How does a binder hold on to a surface where hydrophobic side chains sit among charges of both signs? That is the problem posed by this mostly helical site on a DUF448 domain-containing protein from Actinomycetota. The binder, a nanobody, must cover the oily parts without stranding the charges away from water. All structures and binding effects here are computed predictions, not experimental findings.

Target sequence: MQGVDSGPVQSPEPTPARTCVGCRTRTTKVDLLRVVVDGDEFVADRQGRLTGRGAYLHPNRECFELAVRRKALFRALRVSGQTRLDRLTAMFAAQE

Starting nanobody: EVQLVESGGGLVQAGGSLRLSCVASGIIIDDKWLAWYRQPPGNERDWVATIIVWYTSQADSVKGRFTVSRDNAKNTLYLQMNSLEPEDTATYYCWDNRRRIWGQGTLVTVSS

Predicted structure:
């Protein structure tokens, strides 16, 4: 009855590009850490499951330092200076 | 030669305070990512506090008790430690993130 033995082969969707807010390099989204605001903190959204505006950052200390210097996460996520960087800082500080 | 030299450690009773210093030579510390780590006896080195340019942050276990600061004129990083607890006993190290160098450490012992 409902046998369909062919259909078009779907090509994989290309991975979207995003700009790292630290170094400002455009690269594939899979190479970047998505950062969102959760309450009064910036948090890493590794699974892409958190709602809201996202910003993207290379997951390394150099790009995090650049983003902090430029206040790039505050500008990108449109939040005040009261929003805390503590969880991100702790995450990168643990990455010896 | 680039060096970080910590001082100010010692023996203190619980509830007391200490101020640690990290004097840098061979680099200018302003606008840098600098941090304090500590190594409790028999344990791994743990992050304590960080200053990144204008932003300071502390580990949850020391939040509200420890304050990191910098005096650029003296090329010195500080850690003000208040309300010390026995679990704060450790060797404290200064860290320069960009150069990946450690200081020699200064021992803090907090007695009950």
């Amino acid at each position: 009855m409902q046998g369909v033995d062919s259909g078009p082969v779907q090509s994989p969707e290309p991975t979207p590009a995003r700009t790292c807010v630290g170094c400002r390099t455009r690269t594939t989204k899979v190479d970047l850490l998505r950062v969102v605001v959760d309450g009064d903190e910036f948090v890493a959204d590794r699974q892409g499951r958190l709602t809201g505006r996202g910003a993207y950052l290379h997951p390394n200390r150099e790009c995090f330092e650049l983003a902090v210097r430029r206040k790039a996460l505050f500008r990108a996520l449109r939040v005040s200076g009261q929003t805390r960087l503590d969880r991100l800082t702790a995450m990168f500080a643990a990455q010896e | 030669e680039v060096q970080l030299v910590e001082s100010g450690g010692g023996l203190v009773q619980a509830g007391g305070s200490l101020r640690l210093s990290c004097v840098a030579s061979g680099i200018i510390i302003d606008d840098k990512w600098l941090a304090w780590y500590r190594q409790p006896p028999g344990n791994e080195r743990d992050w304590v506090a960080t200053i990144i340019v204008w932003y300071t942050s502390q580990a949850d276990s020391v939040k509200g008790r420890f304050t990191v600061s910098r005096d650029n004129a003296k090329n010195t990083l500080y850690l003000q430690m208040n309300s010390l607890e026995p679990e704060d006993t450790a060797t404290y190290y200064c860290w320069d993130n960009r150069r990946r160098i450690w200081g020699q450490g200064t021992l803090v012992t907090v007695s009950s």

Numbering runs sequentially along each chain rather than following an antibody scheme. The nanobody meets the target with its framework and all three binding loops, CDR1 to CDR3. Every substitution is in the binder, and each variant is made from, and compared with, the best design so far.

## Positions 31 and 97

The backbone of binder Asp31 hydrogen-bonds to target Arg69, and binder Asn97 to target Arg61. Does Asp31→Trp/Asn97→Trp impair binding?

Yes, predicted binding is impaired. Trp97 lies against target Arg61, Phe92 and Ala93, but Trp31 finds no lasting partner. The added packing probably fails to repay the lost hydrogen bonds.

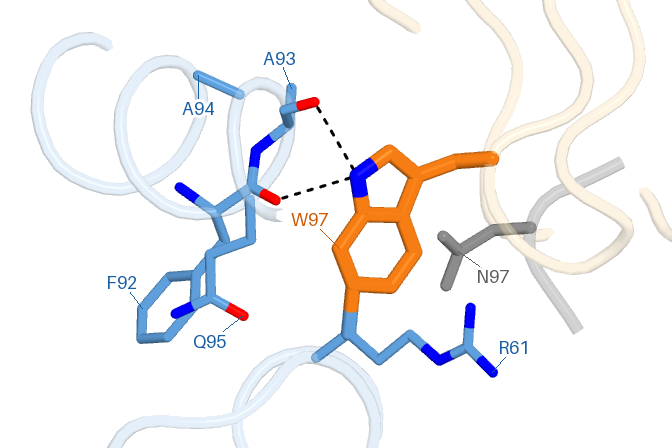
Asn97→Trp near target Arg61, Phe92 and Ala93, with the old side chain gray, the new one orange and target residues blue. Here and below, any dashes link polar atoms that lie close in one sampled model; the discussion ignores those that don't recur across predictions.

## Positions 33 and 97

In CDR1, Trp33 spreads across target Arg61, Phe64, Glu65 and Phe92, while Asn97 in CDR3 bonds to that same arginine. How does Trp33→Tyr/Asn97→Tyr compare with the starting design?

It is predicted to fall far short. The nanobody adopts a different pose, with both tyrosines touching target Thr89; Tyr33 bonds to target Glu65 but misses Phe92. Either substitution could be driving the shift.

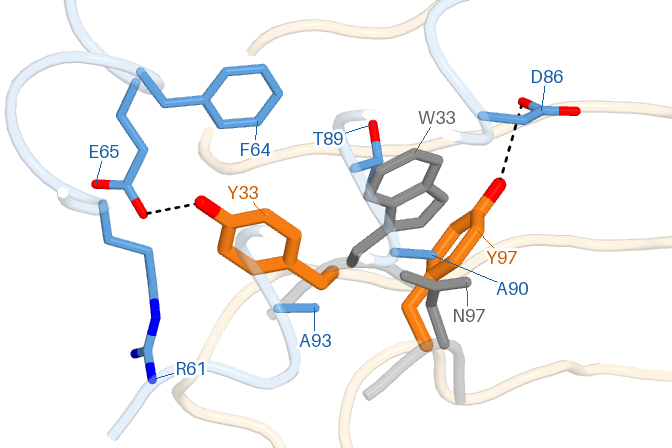
Trp33→Tyr/Asn97→Tyr near target Arg61, Glu65 and Thr89, with the old binder laid onto the new pose.

## Positions 52 and 53

In CDR2, Ile52 nestles against target Phe64, Glu65 and Val68, and Val53 against target Arg69. Will Ile52→Val/Val53→Gln let the binder engage more strongly?

No, less strongly, as modelled. Gln53 reaches target Val68 and Arg69, but Val52 only grazes the surface, and binder Tyr37 loses its bond to the backbone of target Ala93. Valine may be too short to fill isoleucine's place.

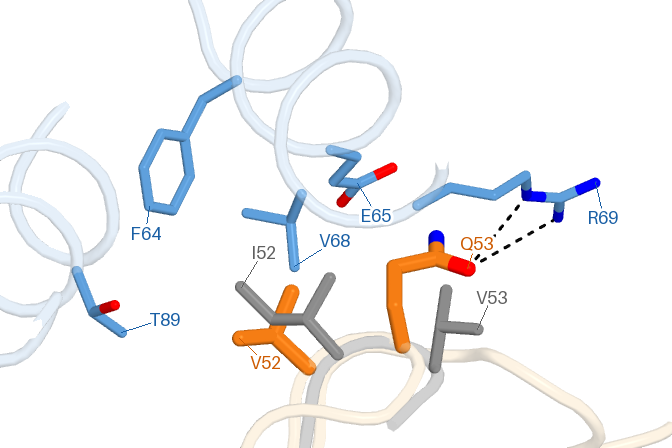
Ile52→Val/Val53→Gln beside target Phe64, Glu65, Val68 and Arg69.

## Positions 53 and 55

Binder Val53 touches target Arg69. Binder Tyr55 lies along a target loop, hydrogen-bonding to Arg84, Asp86 and the Leu85 backbone. Is binding increased, decreased or unchanged by Val53→Ile/Tyr55→Arg?

Greatly decreased, in the prediction, and no reliable pose emerges. A positive charge near target Arg84 is a plausible culprit, though the substitutions cannot be separated.

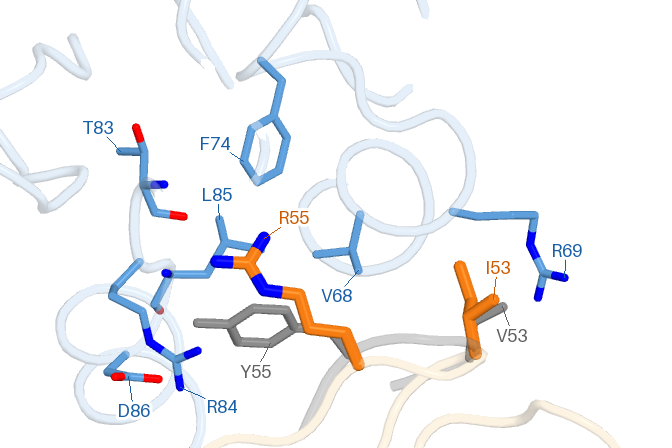
Val53→Ile/Tyr55→Arg laid onto the earlier pose, near target Arg69, Arg84, Leu85 and Asp86.

## Positions 28 and 54

Binder Ile28 has no regular target partner, whereas Trp54 rests against target Val68, Lys71, Phe74 and Leu85 and bonds to the Val68 backbone. Could Ile28→Thr/Trp54→Asp cost the binder some grip?

Yes, the predicted grip loosens. Neither new residue holds a contact, and binder Tyr55 takes up target Val68 and Phe74 while losing its backbone bond to Leu85. A small carboxylate seems a poor cover for this largely hydrophobic patch.

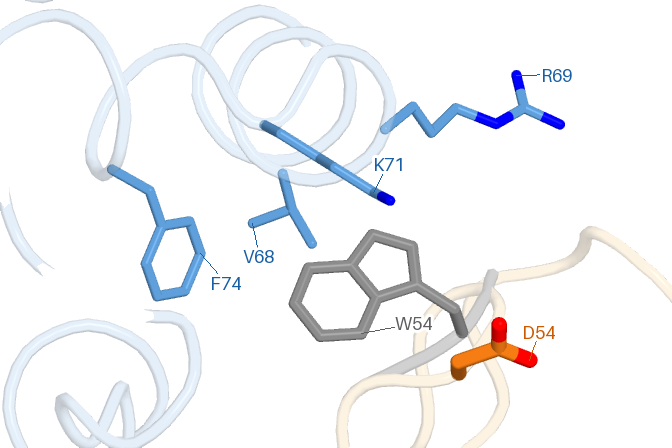
Trp54→Asp beside target Val68, Lys71 and Phe74.

## Positions 56 and 100

Binder Thr56 only brushes target Arg84 and Asp86, and binder Arg100 hardly reaches target Glu96. Does Thr56→Ile/Arg100→Lys impair binding?

No, it improves predicted binding, and both substitutions are carried forward. Ile56 keeps the same faint contacts, while Lys100 sits near target Arg61, another positive charge. These contacts do not explain the gain.

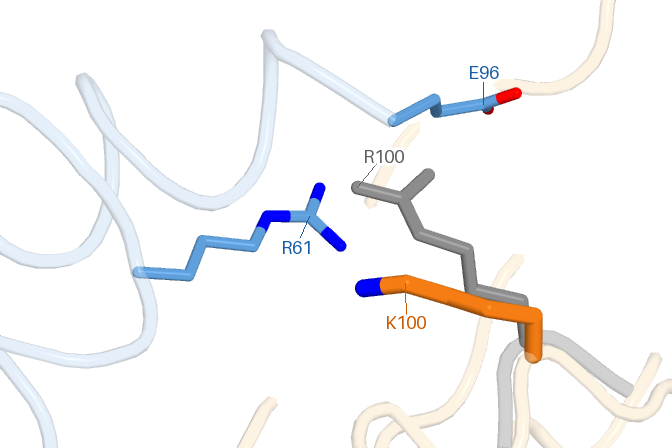
Arg100→Lys with target Arg61 and Glu96.

## Positions 53 and 97

Binder Val53 leans on target Arg69, and binder Asn97 bonds to target Arg61. How does Val53→Tyr/Asn97→Phe measure up to the best design so far?

It is expected to underperform. Tyr53 meets target Glu65 and Arg69, and Phe97 meets target Arg61 and Ala93. However, binder Asp31 loses its hydrogen bond and salt bridge to Arg69, and binder Tyr37 its bond to Ala93. The rings may gain packing at the expense of more useful polar contacts.

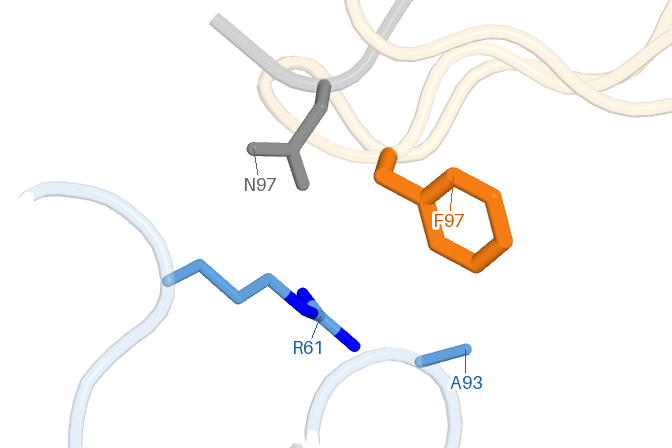
Asn97→Phe beside target Arg61 and Ala93.

## Position 52

Binder Ile52 fits against a target helix at Phe64, Glu65 and Val68. Will Ile52→Tyr let the binder engage more strongly?

No, far less strongly, according to the prediction. The nanobody can no longer be placed with confidence. This substitution acts alone, so the loss belongs to it; the long, rigid ring probably does not fit here.

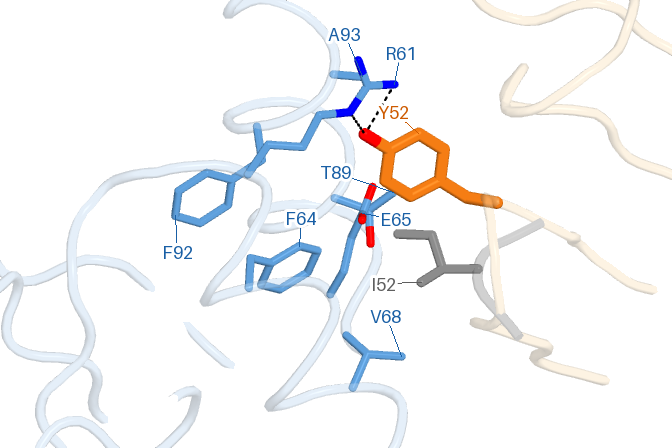
Ile52→Tyr among target Phe64, Glu65, Val68 and Thr89.

## Position 55

Binder Tyr55 offers both a ring and hydrogen bonds to the target stretch from Arg84 to Asp86. Does Tyr55→Ile leave binding increased, decreased or unchanged?

Computed binding is sharply decreased. Ile55 touches target Val68 and Leu85 but makes none of those bonds, and binder Trp54 loses its bond to the Val68 backbone. Hydrophobicity alone appears insufficient at this position.

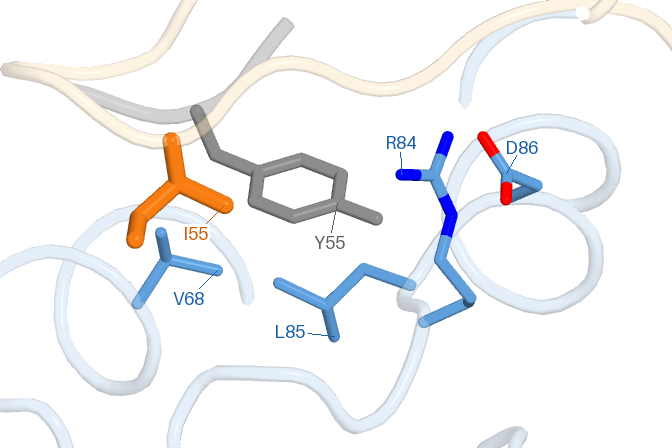
Tyr55→Ile near target Val68, Arg84, Leu85 and Asp86.

## Positions 33 and 55

Binder Trp33 covers the area around target Phe64 and Phe92, while binder Tyr55 bonds to target Arg84, Leu85 and Asp86. Could Trp33→Gln/Tyr55→Phe weaken the grip?

Yes, the modelled grip loosens drastically, leaving no dependable pose. Removing a broad ring at 33 or a hydroxyl at 55 could each contribute.

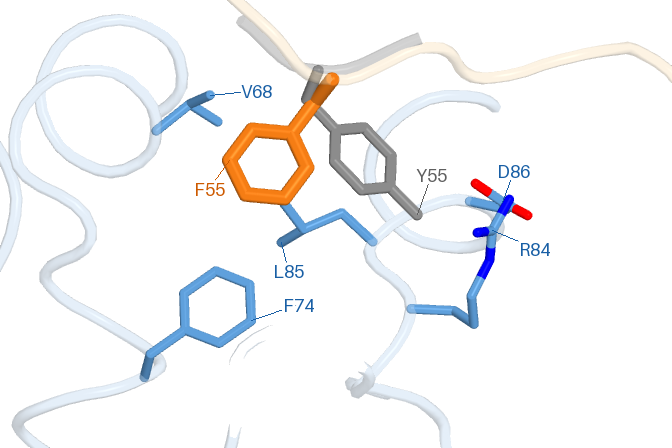
Tyr55→Phe laid onto the earlier pose, near target Arg84, Leu85 and Asp86.

## Position 99

Arg99, in CDR3, makes no persistent contact with the target. Does the charge reversal Arg99→Glu impair binding?

No, predicted binding improves, and the substitution is kept. Glu99 also lacks a steady partner, but neighbouring Arg98 loses both its salt bridge to target Glu65 and its closeness to the like charge of target Arg69. A less positive loop may suit this arginine-bearing helix, though the contacts leave the cause uncertain.

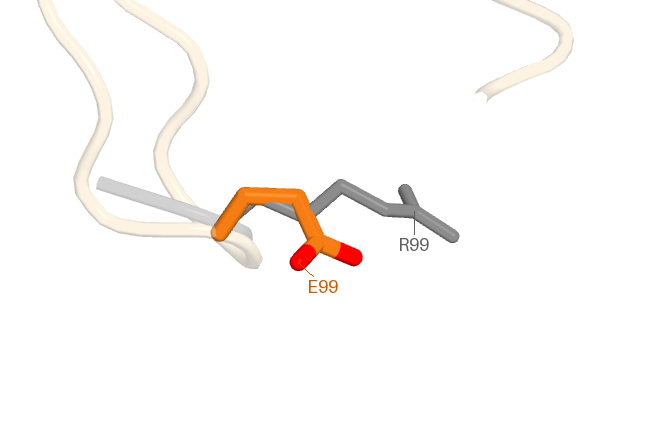
Arg99→Glu, with no target residue close enough to draw.

## Positions 54 and 56

Binder Trp54 now covers target Val68, Lys71 and Phe74, and binder Ile56 skims target Asp86. How does Trp54→Asp/Ile56→Thr compare with the best design so far?

It is predicted to do far worse. Asp54 again has no stable contact, Thr56 stays marginal, and binder Tyr55 loses its bonds to target Leu85 and Asp86. Both Asp54 variants suffer, which points to the missing tryptophan, although neither isolates it.

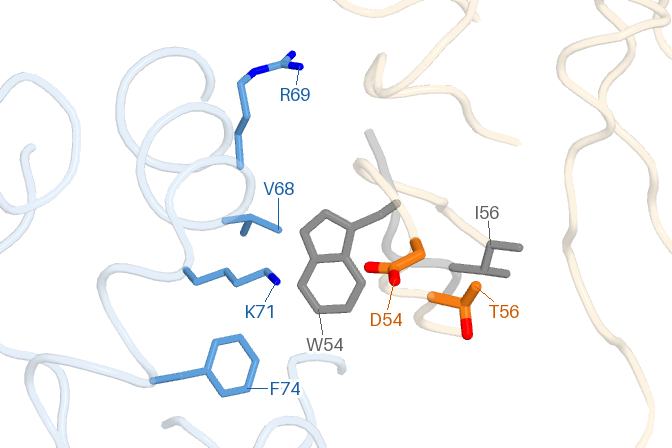
Trp54→Asp/Ile56→Thr with target Val68, Lys71 and Phe74.

## Positions 32 and 57

Binder Lys32 lightly touches target Glu65; binder Ser57 hydrogen-bonds to target Asp86 and sits against Thr89. Will Lys32→Arg/Ser57→Val strengthen the engagement?

No, it is predicted to weaken. Arg32 remains peripheral, while Val57 touches target Asp86 and Thr89 without the hydrogen bond. Replacing a hydroxyl with a nonpolar group beside a carboxylate is the likelier cost.

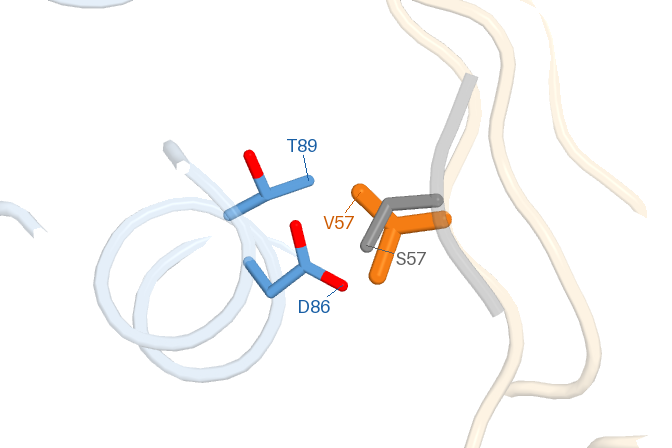
Ser57→Val beside target Asp86 and Thr89.

## Positions 57 and 97

Binder Ser57 and Asn97 are small polar partners for target Asp86 and Arg61, respectively. Is binding increased, decreased or unchanged with Ser57→Glu/Asn97→Tyr?

Predicted binding is greatly decreased, with no trustworthy pose to inspect. Glu57 might repel target Asp86, and Tyr97 might be too bulky.

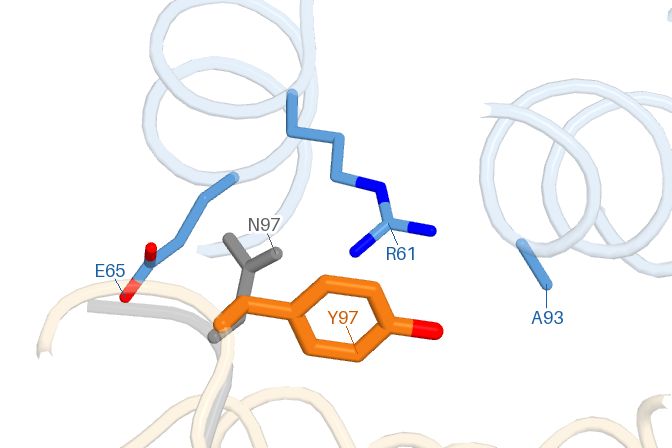
Asn97→Tyr laid onto the earlier pose, near target Arg61, Glu65 and Ala93.

## Positions 32 and 55

Binder Lys32 just reaches target Glu65, while binder Tyr55 lies against and bonds to target Leu85 and Asp86. Could Lys32→Glu/Tyr55→Arg cost some grip?

Yes, the expected grip loosens severely. As with the earlier Arg55 variant, the pose is unresolved. Arginine probably cannot stand in for tyrosine, and Glu32 may add repulsion from target Glu65.

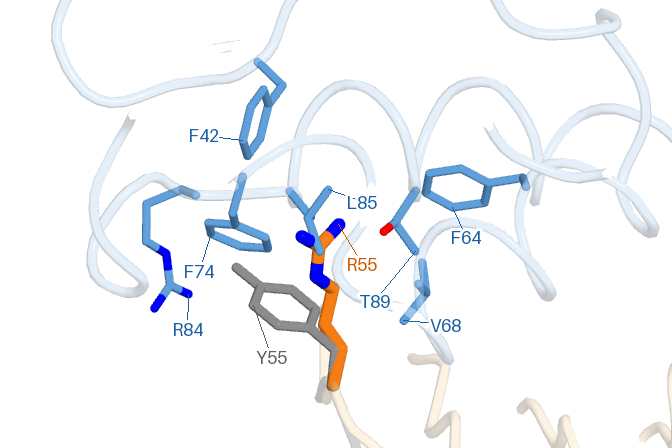
Tyr55→Arg laid onto the earlier pose, near target Val68, Phe74, Arg84 and Leu85.

## Positions 52 and 56

Binder Ile52 still contacts target Phe64, Glu65 and Val68, and binder Ile56 grazes target Asp86. Does Ile52→Phe/Ile56→Phe impair binding?

Yes, predicted binding is heavily impaired. Phe52 keeps those partners and adds target Thr89, and Phe56 stays marginal, but binder Tyr55 loses hold of target Asp86. Extra bulk may push CDR2 out of position.

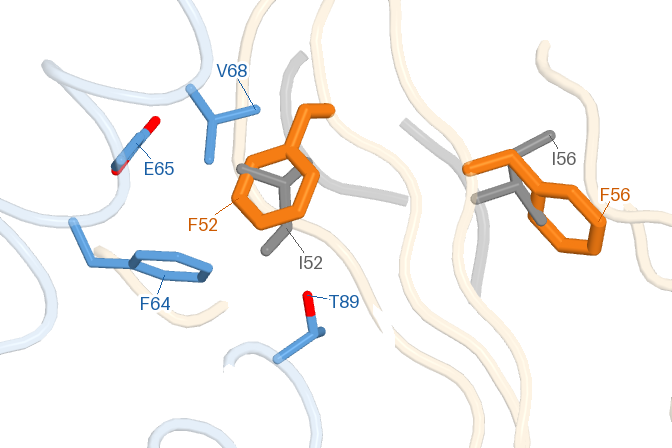
Ile52→Phe/Ile56→Phe with target Phe64, Glu65, Val68 and Thr89.

## What the target asks of a binder

The best design overall carries Thr56→Ile/Arg99→Glu/Arg100→Lys. It is predicted to be far better than the start, with a confidently modelled interface in which binder Lys100 forms a salt bridge with target Glu62.

Final sequence: EVQLVESGGGLVQAGGSLRLSCVASGIIIDDKWLAWYRQPPGNERDWVATIIVWYISQADSVKGRFTVSRDNAKNTLYLQMNSLEPEDTATYYCWDNREKIWGQGTLVTVSS

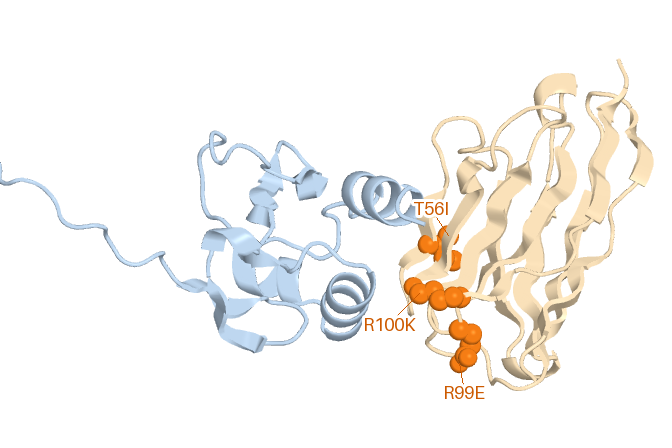
The final complex, target pale blue and binder pale orange, with side chains that differ from the start as orange spheres.

The predictions favor keeping the binder's core: Trp33 across target Phe64 and Phe92, Trp54 over target Val68 and Phe74, and Tyr55 bonding to target Leu85 and Asp86. Position 52 appears to need a medium, branched hydrophobe, since variants with valine or a ring fare worse than isoleucine. Within this core, only positions 52 and 55 are tested singly.

Around it, the predictions favor small polar partners for target charges, Ser57 for Asp86 and Asn97 for Arg61, while framework Tyr37 and Trp47 add contacts near target Ala93. The gains come at the margins, at binder positions with little initial contact. What to avoid, on this evidence, is charge in place of the core aromatics, rings at 52 or 97, and extra packing bought by giving up hydrogen bonds.